# Designing a minibinder against a GyrI-like protein

The target was a GyrI-like domain-containing protein from Bacillus.

Target sequence: MEIQVVTLQPKKVVGIGWTGPYSELHHIPKLFDELAGREQDIQKRKGTSYICPFHDRKTDFTYYVTVEVEAFDRVPEGMVALDLPAQTYASTTFHGHAKDVQEAYVTVFRWMEEQGYKKDYHALSLEIYHEEDEDINRSEDERKFDLYVPLIK

Starting binder sequence: EEELEEEAEEIIELFEDDDELLAAYMKSFLVIFIFFYFSSKSGSFKNPSFKKEYKRMIKFFDLLVKLYEKKILNQ

Modelled complex:
Amino acid sequence: MEIQVVTLQPKKVVGIGWTGPYSELHHIPKLFDELAGREQDIQKRKGTSYICPFHDRKTDFTYYVTVEVEAFDRVPEGMVALDLPAQTYASTTFHGHAKDVQEAYVTVFRWMEEQGYKKDYHALSLEIYHEEDEDINRSEDERKFDLYVPLIK
Amino acid sequence: EEELEEEAEEIIELFEDDDELLAAYMKSFLVIFIFFYFSSKSGSFKNPSFKKEYKRMIKFFDLLVKLYEKKILNQ
């Protein structure tokens, strides 16, 4: 698994957010269905990826399922608009068995420590799911997504 | 059941001295839940073995979360 330091330019995203305790994380996948059923209401969508910003805290967790837009014309009822700033991340692409995802996260955090980086707790992390990887993500064994962990230089 | 609880306790002990790394481990289950959900949409839930594994993972995660929250409250 290769880890790179990348800086992403600002993005505008529109979608659905959720905040709750770790005991309720299993409810988050339903947000993908909720967004998919309403994504036709989102104007000026850019690209086909799902961009999932998240913020983890000691006792709770915020997760968004969004799509990128060129501009915030009218945000659909029940959705939120986020301006994601330019931000530097430790970035990797995970491709493998779902059971190995836990080790991938640990690997990124240990890599950052070894390089002398710290996680930027004031910035959102990102998980990005691309349309071209849909067949892989439909399989029984393998998953593919991009992980971005914000860092302090 | 009792074996799952023992496994969860071993995970908490494994990361005893590194709360940041334990938190990263806990958060990684979100990605697994997302992937199982996508798999179910592709018809993977026709496979009884896949369904069974998903249910076992949910049970394991519930146990692990309880131990994690207990640890955090003791700080």

All structures and outcomes here were computed, with each verdict resting on a predicted interface and none on an experiment.

1. The first round introduced F33V/F35Y/K41H into the starting design, the initial template. Binder Phe33 had touched target Leu25 and His26, Phe35 had nestled among target residues including Tyr129, Arg143 and Phe145, and Lys41 had formed a salt bridge with target Asp33. The variant was predicted to bind much more weakly. It could not be placed reliably on the target, so the cost of each mutation remained unknown.

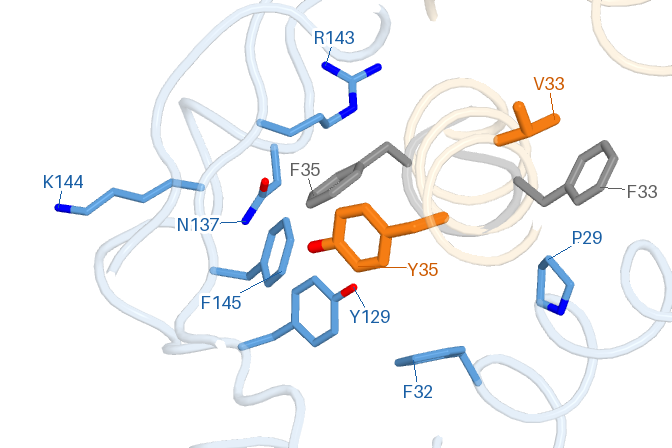
F35Y and F33V are laid onto the template's pose near target Pro29, Tyr129 and Phe145, with old side chains gray, new ones orange and target residues blue. Only one of the repeated predictions is pictured each time, with dashes for its possible hydrogen bonds; the text follows the consensus of the predictions, so the two can differ.

2. L21D/Y25S/S39D/N47K altered Leu21, which lay against target Val106, Phe109 and Arg110, and Tyr25, which met target Gln102. Ser39 had hydrogen-bonded to target Ser139 and Arg143, while Asn47 had grazed target Glu140. Predicted binding was far weaker. No dependable pose emerged to explain why.

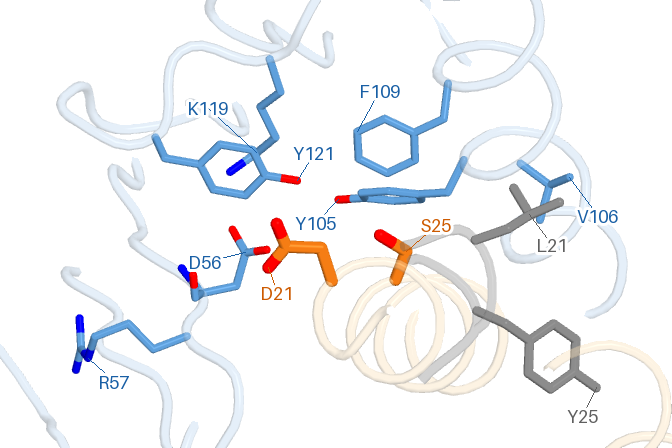
Y25S and L21D are overlaid on the template's pose near target Tyr105, Val106 and Phe109.

3. F33H/S42N replaced the ring beside target Leu25 and His26 and the serine hydrogen-bonded to the backbone of target Arg138. This design was predicted to bind more tightly and became the template. His33 kept only target His26, and Asn42 had no lasting contact, but binder Lys27 gained a hydrogen bond to target Tyr105. The benefit may therefore have been indirect.

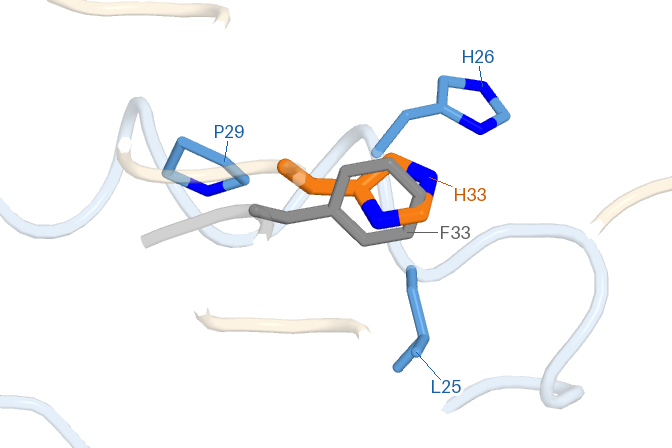
F33H is shown beside target Leu25, His26 and Pro29.

4. Next came S28I/I34Y/F38Y/V65S. Ser28 had sat against target Val101 and Tyr105 and hydrogen-bonded to target Gln102. Ile34 and Phe38 had shared target Phe32, and Val65 had touched target Tyr22 and Ser23. The variant was predicted to bind much more weakly, and its position was uncertain. Enlarging three interface residues on the binder's second helix may have crowded the site.

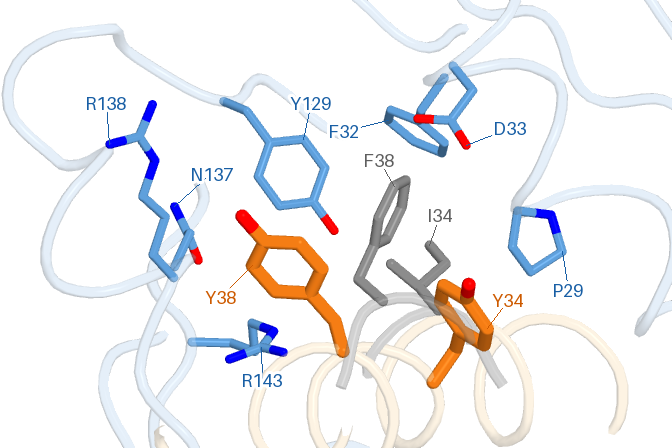
I34Y and F38Y are laid onto the template's pose near target Pro29, Phe32 and Asp33.

5. In E20Y/K27F/S39D/K46N, Glu20 had hydrogen-bonded to target Tyr121, and Lys27 had lain among the target's aromatic rings, forming a salt bridge with its Glu127. Ser39 had no steady partner, and Lys46 had met target Glu140. Much weaker binding was predicted, with a shifted pose. Tyr20 reached additional target residues, including Phe109, while Phe27 retained most of lysine's neighbors without its polar bonds. Possibly the two rings fitted only by displacing the helix.

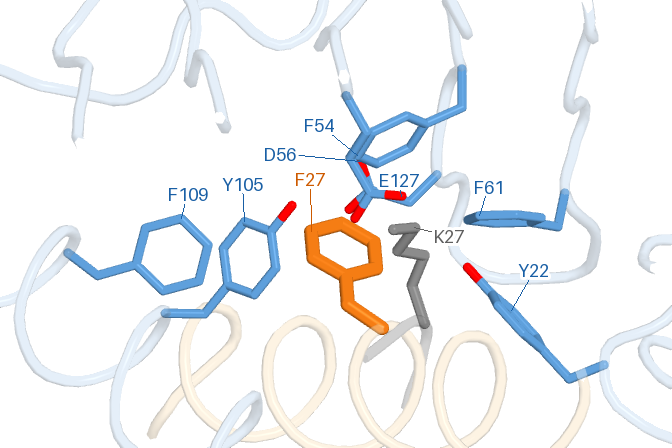
K27F is shown among target Phe54, Asp56, Phe61 and Tyr105.

6. I34L/F61Q changed Ile34, next to target Pro29 and Phe32, and Phe61, which rested on target Leu25 from the binder's third helix. The pair was predicted to bind far more weakly. Leu34 kept the same partners, whereas Gln61 exchanged the nonpolar contact for a hydrogen bond to the backbone of target Tyr22. Uncovering the target's leucine was a plausible cost, although the altered shape at binder position 34 could also have mattered.

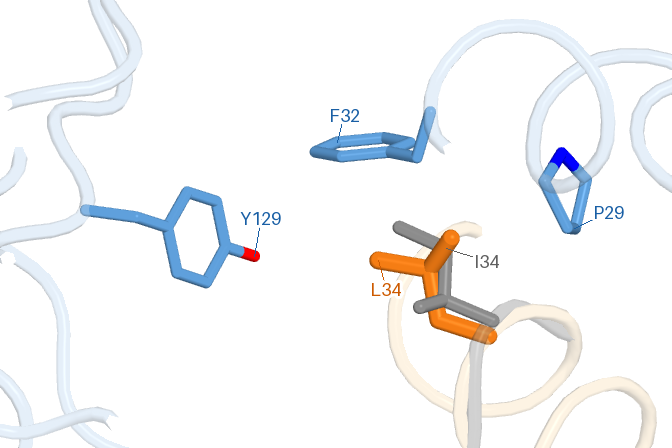
I34L is shown beside target Pro29, Phe32 and Tyr129.

7. S28G/H33F/D62L removed the serine side chain facing target Val101, Gln102 and Tyr105, restored phenylalanine where histidine had touched target His26, and replaced an aspartate with no regular target contact. The result was predicted to bind more tightly and was carried forward. Gly28 only brushed its neighbors, Phe33 regained target Leu25, and Leu62 reached target Ser23. The pose shifted, and binder Phe15 met target Val106. Glycine usually destabilizes helices, but here it may have allowed a closer approach, consistent with the setback that accompanied the bulkier Ile28.

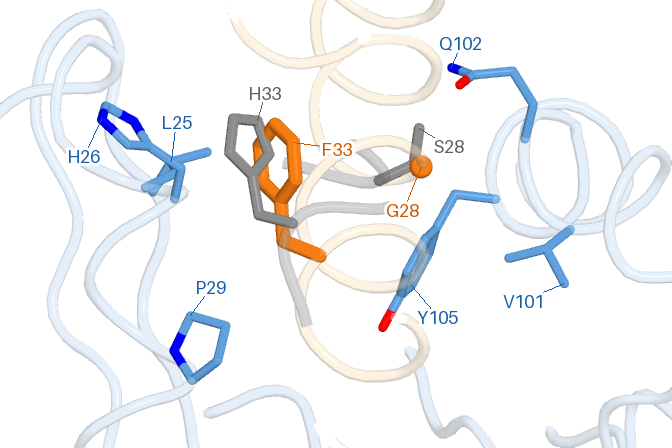
S28G and H33F are shown with target Val101, Gln102, Tyr105, Leu25 and His26.

8. Before L30F/Y37N/F38Y/V65M, Leu30 had fitted against target Ile28, Phe61 and Tyr63, and Tyr37 had hydrogen-bonded to target Asp33. Phe38 had touched target Phe32, Tyr129 and Asn137, and Val65 had met target Tyr22 and Ser23. Predicted binding fell steeply, and no reliable arrangement was found. A ring at binder position 30 may have been too large, though the other mutations could equally have been responsible.

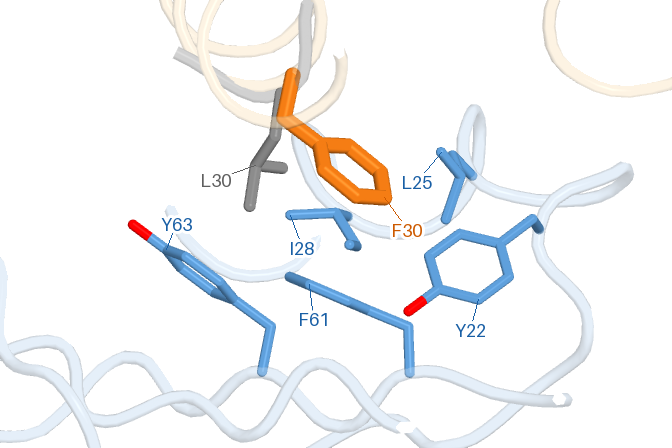
L30F is overlaid on the template's pose among target Ile28, Phe61 and Tyr63.

9. F15L/A24M changed Phe15, which touched target Val106, and Ala24, which faced target Tyr105, Val106 and Phe109. This variant was predicted to bind much more weakly. Leu15 lost its contact, while Met24 left Val106 and extended to target Val149. Binder Lys27 also lost a salt bridge with target Asp56, suggesting that the longer methionine might have disturbed the helix's seating.

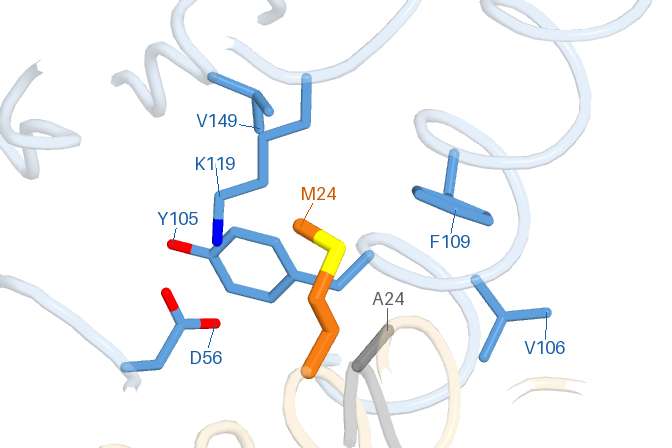
A24M is shown with target Tyr105, Val106, Phe109 and Val149.

10. F15Y/L30V/V31F/F38M involved Phe15 on target Val106, Leu30 by target Ile28, Phe61 and Tyr63, Val31 on target Val101 and Phe145, and Phe38 by target Phe32 and Tyr129. The prediction was for much weaker binding. Tyr15 and Val30 kept their partners, but Met38 retained only target Phe32. Phe31 spread to target Tyr105, Glu127 and Leu147, while binder Phe35 lost target Val101 and Tyr129. The new ring may have gained its contacts at a neighbor's expense.

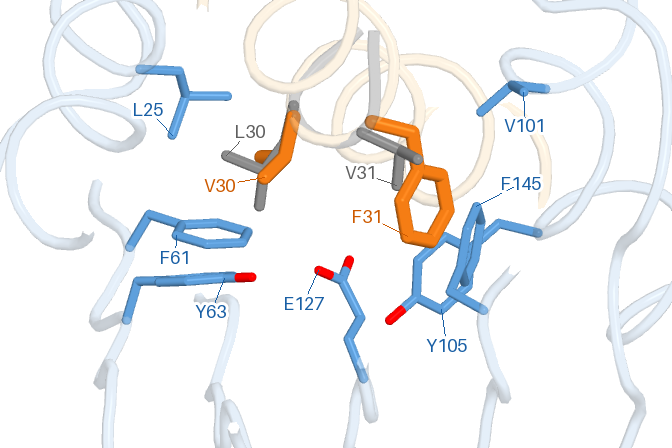
V31F and L30V are shown among target Phe61, Tyr63, Val101, Tyr105 and Phe145.

11. A24M/K27I/Y37R replaced the alanine facing target Tyr105, Val106 and Phe109, the lysine paired with target Asp56, and the tyrosine on target Pro29 and Asp33. The design was predicted to bind far more weakly. Met24 again left Val106, Ile27 lay against target Tyr22, Phe54, Asp56 and Phe61, and Arg37 found no stable partner. Although arginine could in principle pair with aspartate, it apparently did not substitute for the tyrosine ring.

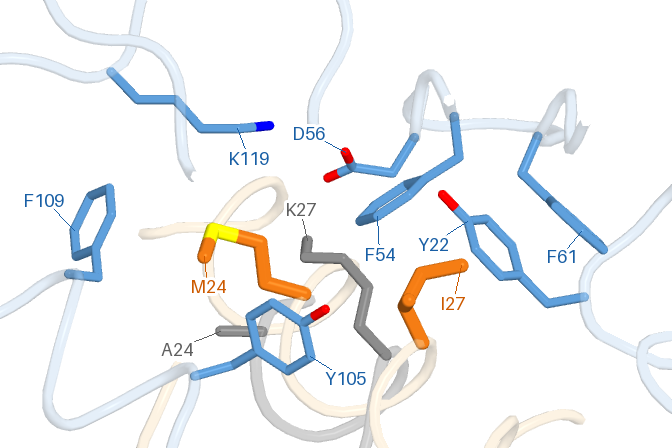
K27I and A24M are shown near target Phe54, Asp56, Phe61, Tyr105 and Phe109.

12. A24M/S44K combined the same alanine mutation with one at Ser44, a loop residue without a steady target contact. Predicted binding was again much weaker. Lys44 formed a salt bridge with target Glu140, but Met24 reached toward target Lys119, and binder Lys27 lost target Asp56 and Phe109. Methionine, common to three setbacks, was the likelier cause, although it was never tested alone.

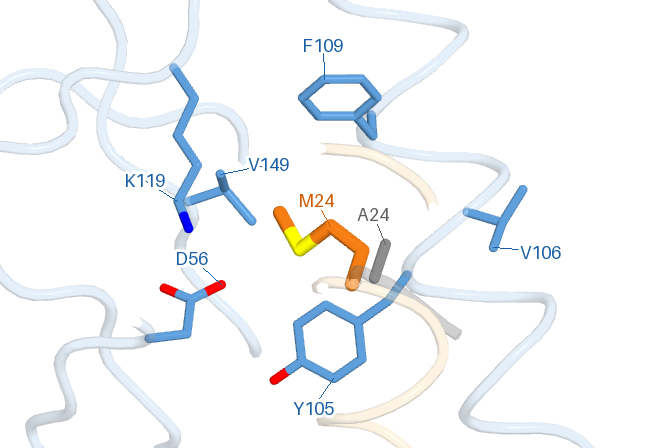
A24M is shown beside target Tyr105, Phe109 and Lys119.

13. L21D/K27I/L30V/I58Y altered Leu21 on target Phe109 and Arg110, and Lys27, which paired with target Asp56 but lay near the like charge of target Lys119. Leu30 had touched target Ile28, Phe61 and Tyr63, and Ile58 had met target His26. The combination was predicted to bind more tightly and became the template. Asp21 formed a salt bridge with target Arg110, and Ile27 lay against target Phe54, Asp56, Tyr105 and Phe109. Val30 added target Leu25, while Tyr58 kept His26. Better charge matching and nonpolar fit may have contributed. The first three mutations had each appeared in a weaker variant, so their value probably depended on the accompanying changes.

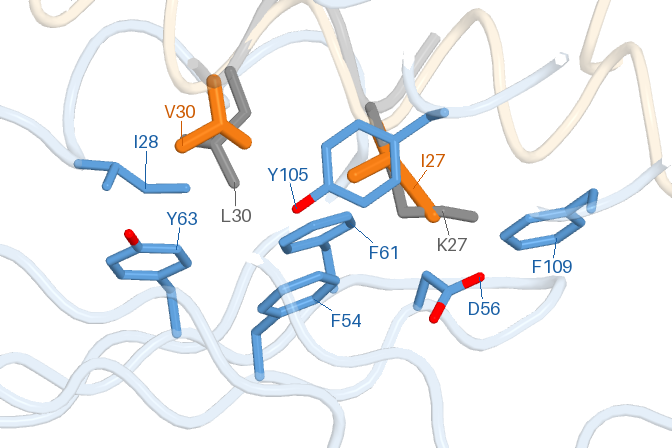
K27I and L30V are shown among target Ile28, Phe54, Phe61, Tyr63, Tyr105 and Phe109.

14. I32L/I34V/Y37F/L62D changed Ile32, against target Ala98, Lys99 and Gln102, and Ile34, against target Pro29 and Phe32. Tyr37 had hydrogen-bonded to target Asp33, and Leu62 had skimmed target Ser23. The variant was predicted to bind much more weakly. Leu32 kept only Ala98, Val34 traded Phe32 for target Ile28, Phe37 touched only Pro29, and Asp62 had no consistent contact. Small losses of fit, together with the missing tyrosine hydroxyl, probably added up.

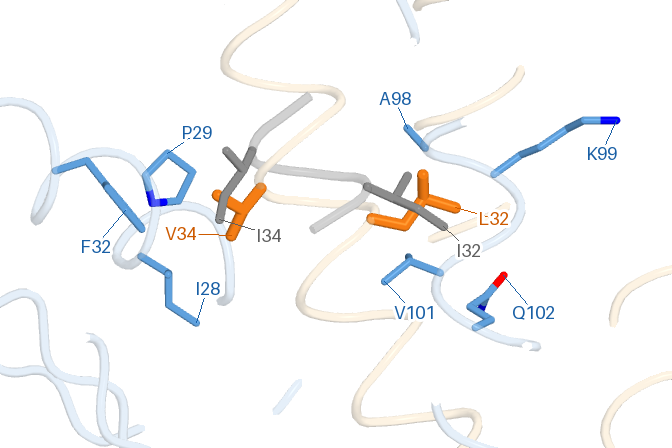
I34V and I32L are shown with target Pro29, Phe32, Ala98, Lys99 and Gln102.

15. I27M/N42S replaced the isoleucine among target Phe54, Asp56, Tyr105 and Phe109 and the asparagine now hydrogen-bonded to the backbone of target Arg138. Weaker binding was predicted. Ser42 preserved that bond, but Met27 exchanged Tyr105 and Phe109 for target Tyr22 and Phe61, and binder Asp21 lost packing against target Val106 and Arg110. The flexible methionine may have held this end of the helix less well.

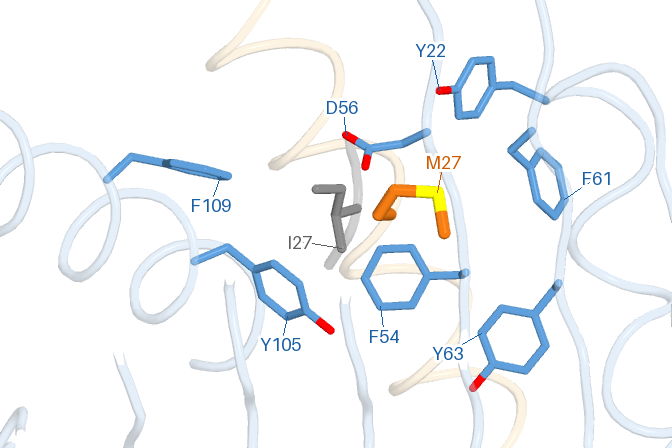
I27M is shown among target Tyr22, Phe54, Phe61, Tyr105 and Phe109.

16. In D21Q/F50L/Y68F, Asp21 had paired with target Arg110, Phe50 had grazed target Glu140, and Tyr68 had rested on target Tyr22. The design was predicted to bind far more weakly. Gln21 offered Arg110 a hydrogen bond in place of the salt bridge, Leu50 touched Glu140, and Phe68 only brushed target Lys58. Losing the charge pair and the aromatic contact could both have been costly.

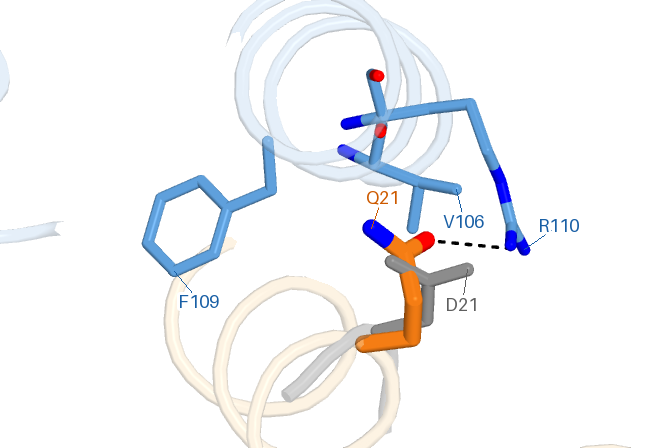
D21Q is shown beside target Val106, Phe109 and Arg110.

17. A24M/Y37R/S44K changed the alanine against target Tyr105, Val106 and Phe109, the tyrosine bonded to target Asp33, and Ser44, now hydrogen-bonded to target Glu140. Much weaker binding was predicted, with no trustworthy pose. This agreed with the earlier setbacks involving these mutations but did not separate their effects.

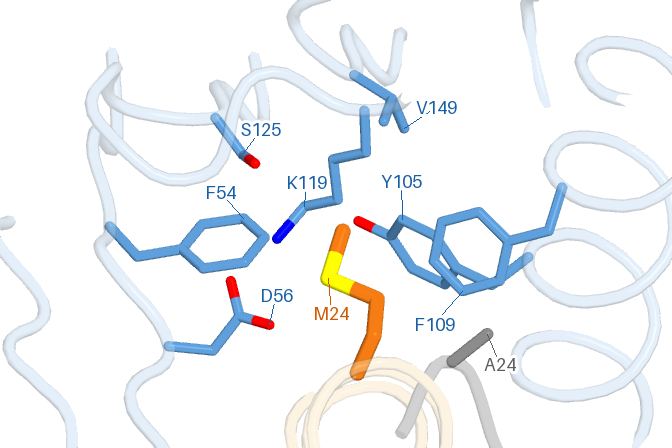
A24M is laid onto the template's pose near target Tyr105, Phe109 and Lys119.

The best design was the template from round 13, which differed from the start by L21D/K27I/S28G/L30V/S42N/I58Y/D62L. It had a confidently modelled interface and was predicted to bind much more tightly than the starting design.

Final binder sequence: EEELEEEAEEIIELFEDDDEDLAAYMIGFVVIFIFFYFSSKNGSFKNPSFKKEYKRMYKFFLLLVKLYEKKILNQ

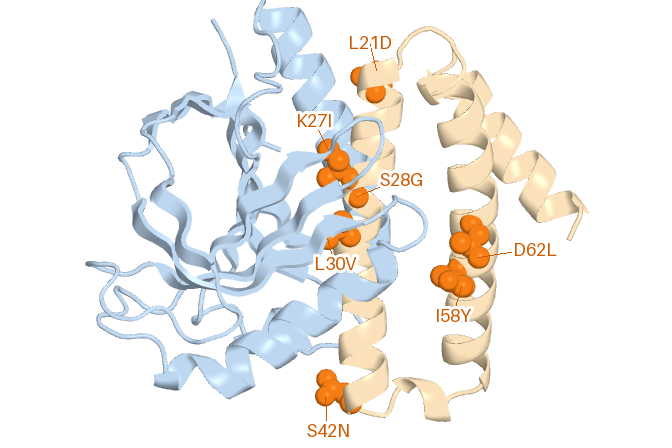
The final complex is shown with the target pale blue, the binder pale orange and side chains that differ from the start as orange spheres.

Mutations always came in groups, so preferences at single positions remained inferences. The predictions favored an interface carried by the binder's second helix, with small residues, Ala24 and Gly28, facing the target helix that bears Gln102, Tyr105 and Phe109. Branched nonpolar side chains suited binder positions 27, 30, 31, 32 and 34, among largely hydrophobic target surfaces that included Phe32, Phe54, Phe61, Tyr63 and Phe145. The best design also kept phenylalanines at 33, 35 and 38, while Phe61, Val65 and Tyr68 on its third helix covered target Tyr22, Ser23 and Leu25.

Around this core, the predictions favored matched polar groups: binder Asp21 with target Arg110, Tyr25 with target Gln102, and Tyr37 and Lys41 with target Asp33. The changes to avoid, judging by the weaker predicted binders, were added bulk at binder positions 24 and 28, rings at 27, 30 and 31, and replacement of Ile34, Tyr37 or Phe38. An extra contact or salt bridge was no guarantee of better predicted binding when neighboring residues lost their fit.